Q: What surface of the target, an extracellular protein from Coccomyxa viridis, does this nanobody cover?

Target: MIFFVFATLALTSAVDARCHVDIAIGQAWEDPGTNTTHRALHLALRNFDEADVEVPYDVAMENDAWQDISDAWNFNETLFARGMAVGTVVAPWANLEAGGQNIVEVGCIVKTANVTDGDVVPKYVNVDGEDCDGNITYLSL

Starting nanobody: QVQLVESGGALVQPGGSLRLSCAASGFTSNRYVMRWYRQAPGKEREWVAGMYIKGGLTSYEDSVKGRFTISRDDARNTVYLQMNSLKPEDTAVYYCNVNRKKQYWGQGTQVTVSS

A: It covers a set of strands and their adjoining loops, where hydrophobic target residues such as Leu79, Met84 and Val86 lie among acidic ones such as Asp58, Glu62 and Asp131. Every structure and outcome here is a computed prediction, with no assay behind it. Numbering runs sequentially along each chain, not by an antibody scheme, and mutations are always in the binder.

Q: True or false: with p.Thr58Val, p.Ser59Met and p.Arg100Thr, the binder no longer binds as well as the starting design.

A: True, it is predicted to bind far less well. In CDR2, Thr58 grazed target Leu79 and Ser59 rested against it, while Arg100 in CDR3 formed a salt bridge with target Glu130. Threonine cannot keep that bridge, but the variant has no reliable pose to show which change matters.

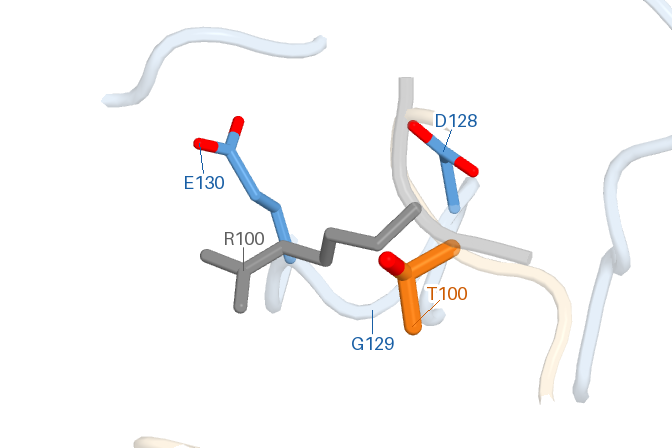
Close-up of p.Arg100Thr near Asp128 and Glu130, with the old side chain gray, the new one orange and target residues blue. These views use one predicted model apiece and draw its polar contacts as dashes; only those that persist from model to model count as bonds in the text.

Q: Rate p.Arg31Ile, p.Ser59Thr and p.Arg100Pro as positive, negative or null for affinity.

A: Strongly negative, the prediction says, with no dependable pose. Arg31 in CDR1 paired with target Asp131 and Asp133, so losing it along with Arg100 removes two charges facing acidic residues. Proline may also constrain CDR3.

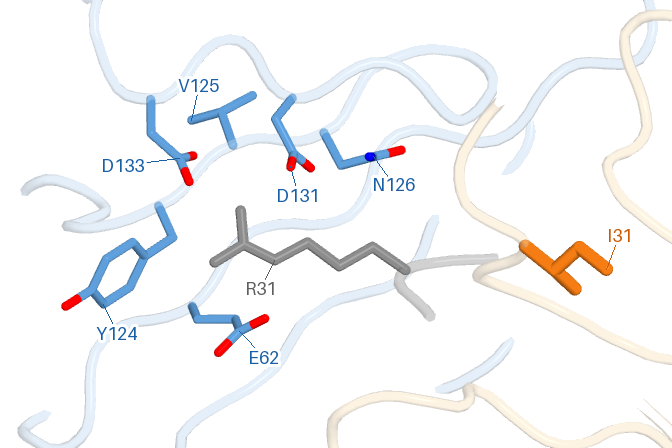
p.Arg31Ile, overlaid on the earlier pose, near target Asn126, Asp131 and Asp133.

Q: Label the variant with p.Val33Glu, p.Tyr52Ser and p.Leu57Ile as gain, loss or neutral.

A: A large predicted loss, and its placement is uncertain. Val33 in CDR1 lay against target Asp58, which would probably repel glutamate. In CDR2, Tyr52 covered target Ala60, Met84 and Val86, too broad a patch for serine, and Leu57 met target Leu79, Ala81 and Met84.

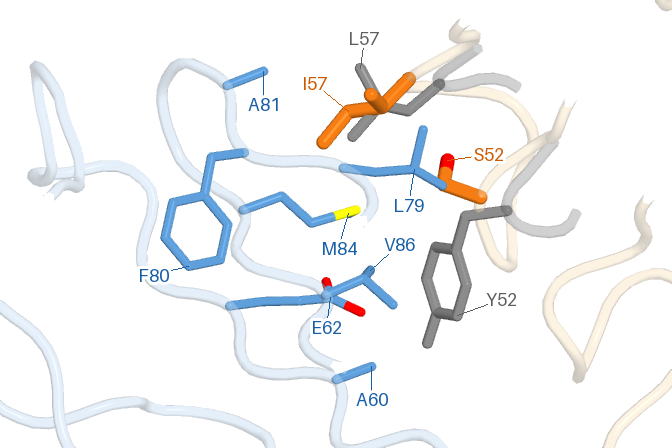
p.Tyr52Ser and p.Leu57Ile, overlaid on the earlier pose, near target Ala60, Leu79, Met84 and Val86.

Q: Do p.Arg31Tyr, p.Arg35Asn and p.Tyr52Trp weaken or strengthen the association?

A: They are predicted to weaken it greatly, leaving no trustworthy pose. Arg35 in CDR1 made a salt bridge to target Asp58 and a hydrogen bond to target Thr88. Asparagine is shorter and neutral, though losing Arg31 or enlarging the ring could also contribute.

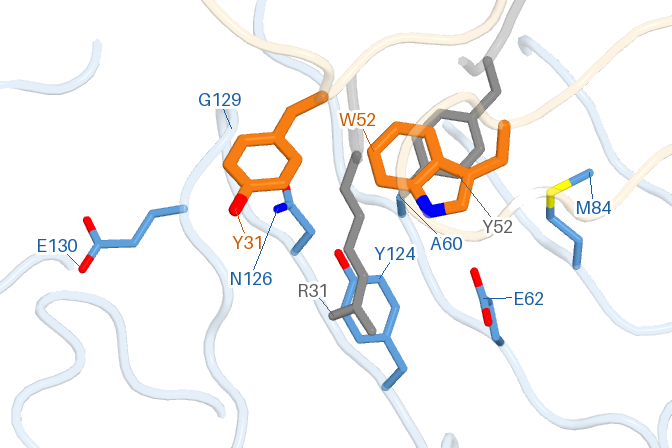
p.Tyr52Trp and p.Arg31Tyr near target Ala60, Met84 and Asn126.

Q: Are p.Tyr52Phe, p.Lys101Arg and p.Gln103Arg expected to enhance or reduce affinity?

A: They are expected to enhance it greatly, and this variant replaces the start as the current lead. Phe52 still covers target Ala60 and Val86. In CDR3, Lys101 formed salt bridges with target Asp49 and Asp128. Arg101 pairs with Asp49 and Glu130 instead, and adds hydrogen bonds to the target's Asn47 and Ala51 backbone. Arg103 rests on target Pro56 as glutamine did, while Arg100 loses its bridge. Arginine's richer hydrogen bonding plausibly helps, but no mutation is tested alone.

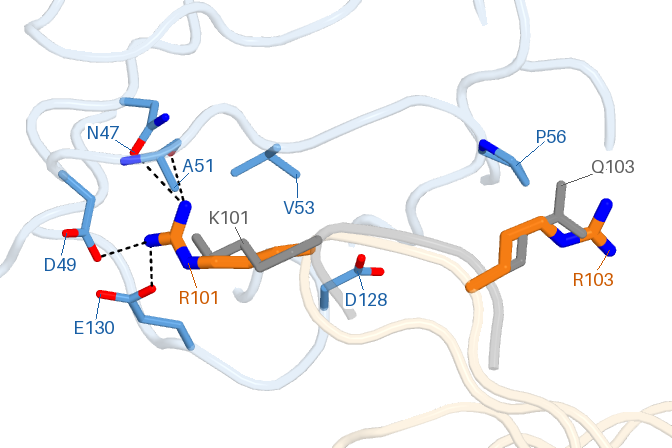
p.Lys101Arg and p.Gln103Arg near target Asn47, Asp49, Pro56 and Glu130.

Q: Should p.Phe52Ile, p.Arg100Leu and p.Arg101Ile together be considered a gain-of-binding variant?

A: No, predicted binding falls far below the current lead's, with no clear pose. Arg100 only brushed the target, but isoleucine can neither reproduce Arg101's polar side-chain contacts nor offer Phe52's flat ring.

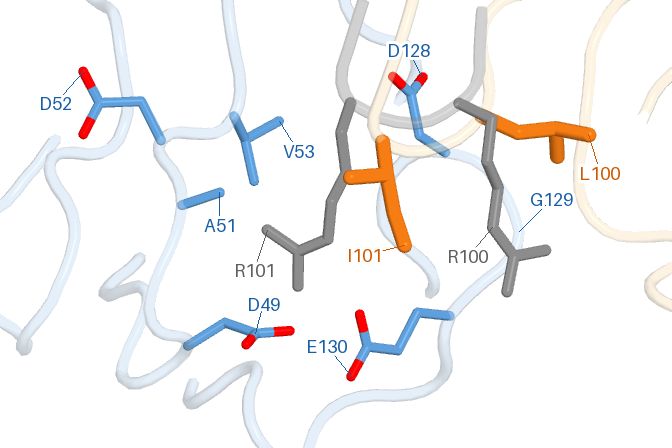
p.Arg101Ile and p.Arg100Leu, overlaid on the earlier pose, near target Asp49, Asp128 and Glu130.

Q: True or false: with p.Ser29Asn, p.Thr58Ile and p.Ser59Tyr, the binder no longer matches the current lead.

A: True, predicted binding is far poorer and the pose unresolved. Ser29 in CDR1 skimmed target Gly129, and the other two skimmed target Leu79. Such faint contacts do not explain the drop.

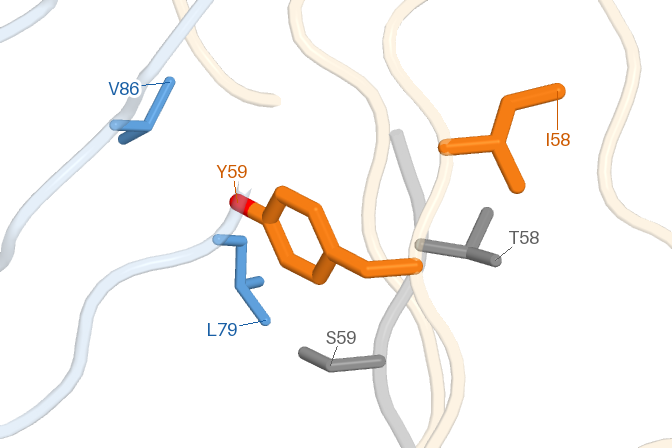
p.Ser59Tyr and p.Thr58Ile near target Leu79 and Val86.

Q: How do p.Arg31Ile, p.Leu57Phe and p.Arg101Thr rate for affinity?

A: Heavily negative in the model, which cannot place the binder reliably. Arg31 and Arg101 both supplied salt bridges that their replacements cannot make. Leu57 fitted against target Leu79, Phe80, Ala81 and Met84, where a rigid ring may sit differently.

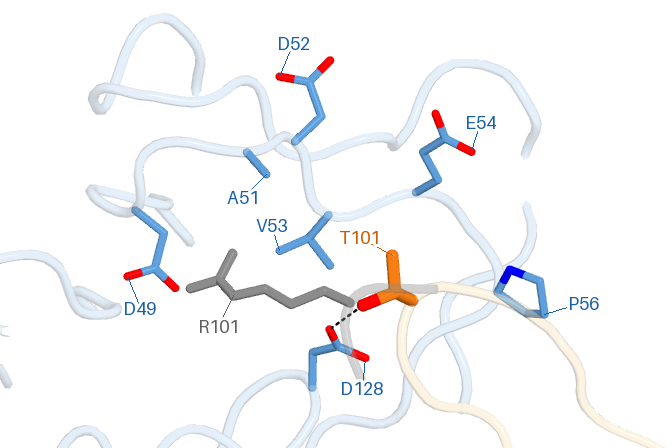
p.Arg101Thr near target Asp49, Val53 and Asp128.

Q: Is the variant with p.Arg31Leu, p.Phe52Trp and p.Gly55Asn a gain, a loss or neutral?

A: A large computed loss. Leu31 gives up the bridge to target Asp131, while Trp52 reaches the same residues as phenylalanine. In CDR2, Asn55 touches target Met84 but lacks glycine's backbone hydrogen bond to target Arg82. The binder's Arg101 also sheds several contacts, suggesting a disturbance beyond the mutated sites.

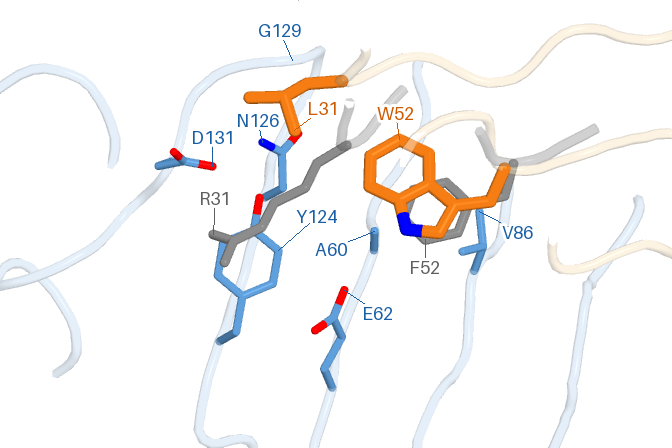
p.Phe52Trp and p.Arg31Leu near target Ala60, Val86 and Asp131.

Q: Do p.Lys54His, p.Leu57Tyr and p.Ser59Gly weaken or strengthen the association?

A: They weaken it sharply, by prediction. In CDR2, His54 makes a hydrogen bond to target Glu62 where lysine made a salt bridge. Tyr57 keeps target Ala81 and Met84 but loses Leu79 and Phe80, and the binder's Gly55 loses its backbone bond. CDR2 seems to fit less snugly.

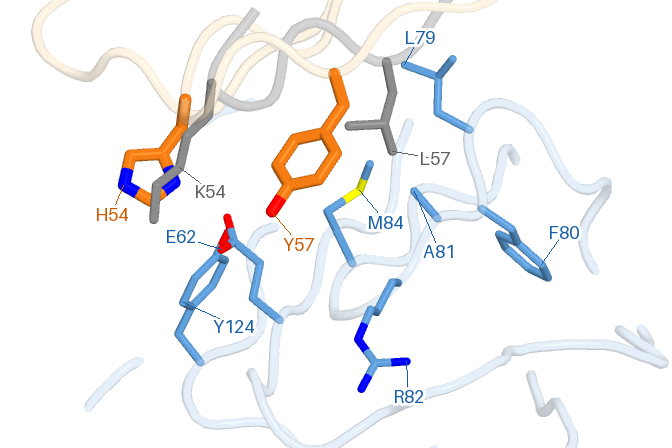
p.Leu57Tyr and p.Lys54His near target Glu62, Leu79 and Met84.

Q: Should p.Ser29Ala, p.Arg31Met and p.Arg101Asn enhance or reduce affinity?

A: They are expected to reduce it severely, and no credible pose emerges. Ser29 contributed little contact, but neutral residues replace two arginines. Asparagine is polar, yet probably too short to span Arg101's partners.

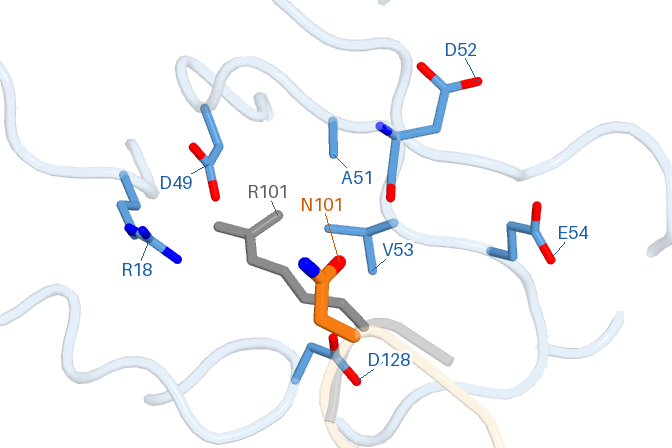
p.Arg101Asn near target Asp49, Glu54 and Asp128.

Q: Do p.Arg31Gly, p.Arg101Val and p.Arg103Lys make a gain-of-binding variant?

A: No, it loses much predicted binding and has no settled pose. Lys103 preserves the charge beside target Pro56, but glycine and valine cannot form the salt bridges of Arg31 and Arg101.

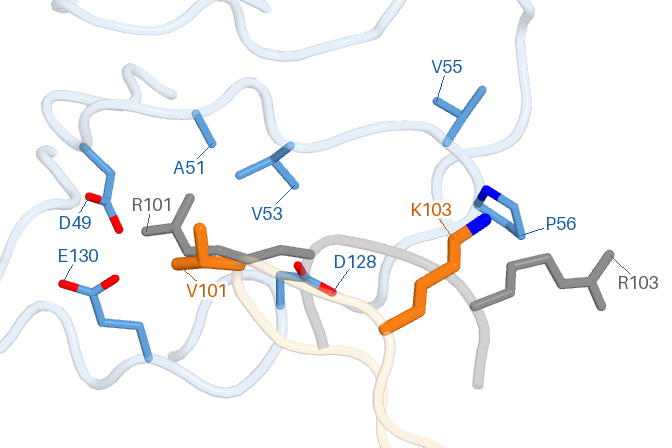
p.Arg101Val and p.Arg103Lys near target Asp49, Pro56 and Glu130.

Q: True or false: with p.Ser29Asp, p.Arg31Ser and p.Leu57Arg, the binder no longer binds as well as the current lead.

A: False; it is predicted to bind better, and becomes the current lead. The pose shifts. Arg57 trades some of leucine's hydrophobic contacts for salt bridges to target Glu62 and Asp64 and a hydrogen bond to the target's Arg82 backbone, while still lying on Met84. Asp29 stays peripheral, and Ser31 rests on target Gly129. The binder's Lys54 leaves target Glu62 and takes over Arg31's former partner, Asp131. That exchange may make Arg31 dispensable, though the three mutations share the credit.

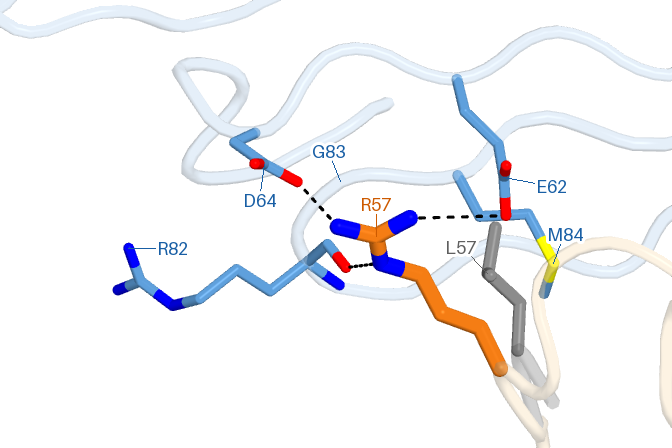
p.Leu57Arg, with the old binder overlaid on the new pose, near target Glu62, Asp64, Arg82 and Met84.

Q: Rate p.Arg35Thr, p.Arg57Lys and p.Ser59Ala for affinity.

A: Very negative, as modelled, and the pose moves. Thr35 loses the bridge to target Asp58 and the hydrogen bonds to Thr88 and the Glu77 backbone. Lys57 lies against target Tyr124 without arginine's salt bridges, and Ala59 loses serine's bond to the target's Phe80 backbone. Together these polar contacts probably held the binder in register.

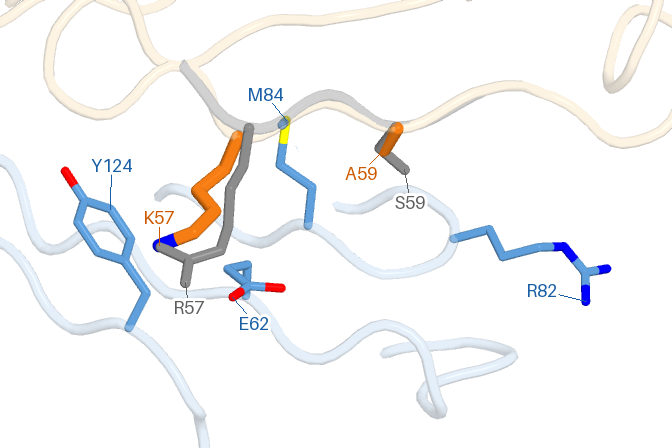
p.Arg57Lys and p.Ser59Ala, with the old binder overlaid on the new pose, near target Glu62, Met84 and Tyr124.

Q: Label p.Asp29Asn, p.Arg101His and p.Lys102Thr together as gain, loss or neutral.

A: A large predicted loss, without a convincing pose. Asp29 and CDR3's Lys102 hardly met the target. In the current lead, Arg101 pairs with target Asp128 and bonds to the Asp52 backbone, so the shorter, mostly neutral histidine is the likeliest cause.

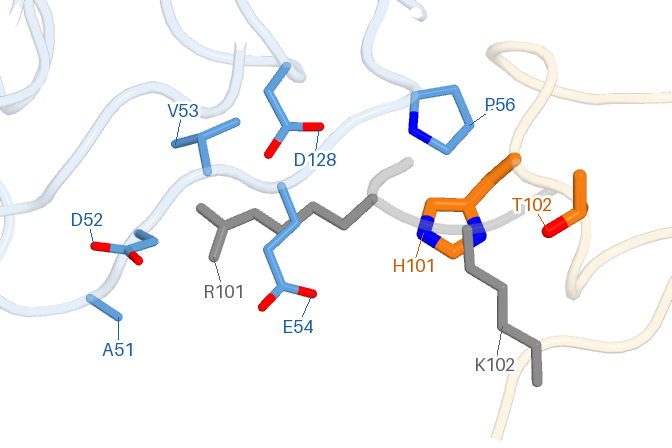
p.Arg101His and p.Lys102Thr, overlaid on the earlier pose, near target Asp52, Pro56 and Asp128.

Q: Do p.Arg57Lys, p.Arg100Leu and p.Arg101Glu weaken or strengthen the association?

A: They are computed to weaken it greatly, leaving the pose in doubt. Arg100 and Arg101 both paired with target Asp128, which leucine cannot do and glutamate would oppose. Lys57 keeps its charge but offers fewer hydrogen bonds than arginine.

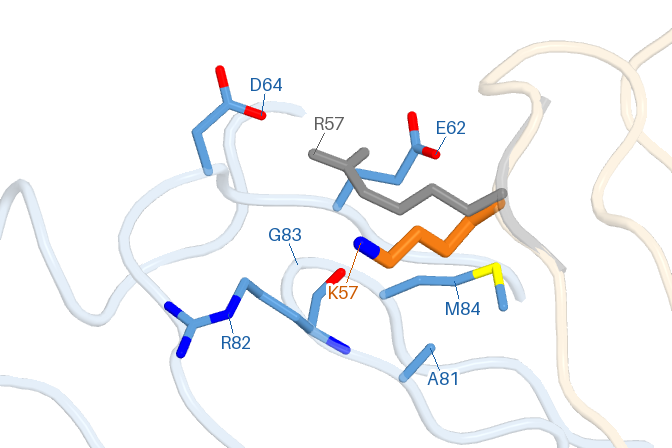
p.Arg57Lys, overlaid on the earlier pose, near target Glu62, Asp64 and Arg82.

Q: Which design comes out best overall?

A: The one carrying p.Ser29Asp, p.Arg31Ser, p.Tyr52Phe, p.Leu57Arg, p.Lys101Arg and p.Gln103Arg. It is predicted to bind far better than the start, with a confidently modelled interface.

Its sequence: QVQLVESGGALVQPGGSLRLSCAASGFTDNSYVMRWYRQAPGKEREWVAGMFIKGGRTSYEDSVKGRFTISRDDARNTVYLQMNSLKPEDTAVYYCNVNRRKRYWGQGTQVTVSS

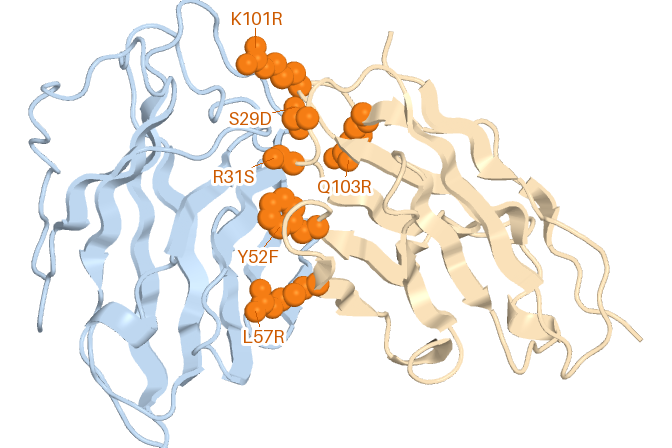
The whole final complex, with the target pale blue, the binder pale orange and side chains that differ from the start as orange spheres.

Q: What does this target want from a binder?

A: The predictions favor long, positively charged side chains around a hydrophobic center. Binder Arg35 meets target Asp58, Lys54 meets Asp131, Arg57 meets Glu62 and Asp64, Arg100 and Arg101 meet Asp128, and Arg103 meets Glu77. Between them, the binder's Val33 and Phe52 cover target Val86, while its framework Trp47 and small, polar Ser59 sit against target Leu79.

They disfavor neutral or acidic replacements at binder positions 35, 100 and 101, and offer no support for swapping Phe52 for tryptophan or isoleucine, or Arg57 for lysine. Because every round combines mutations, these preferences remain inferences about each position.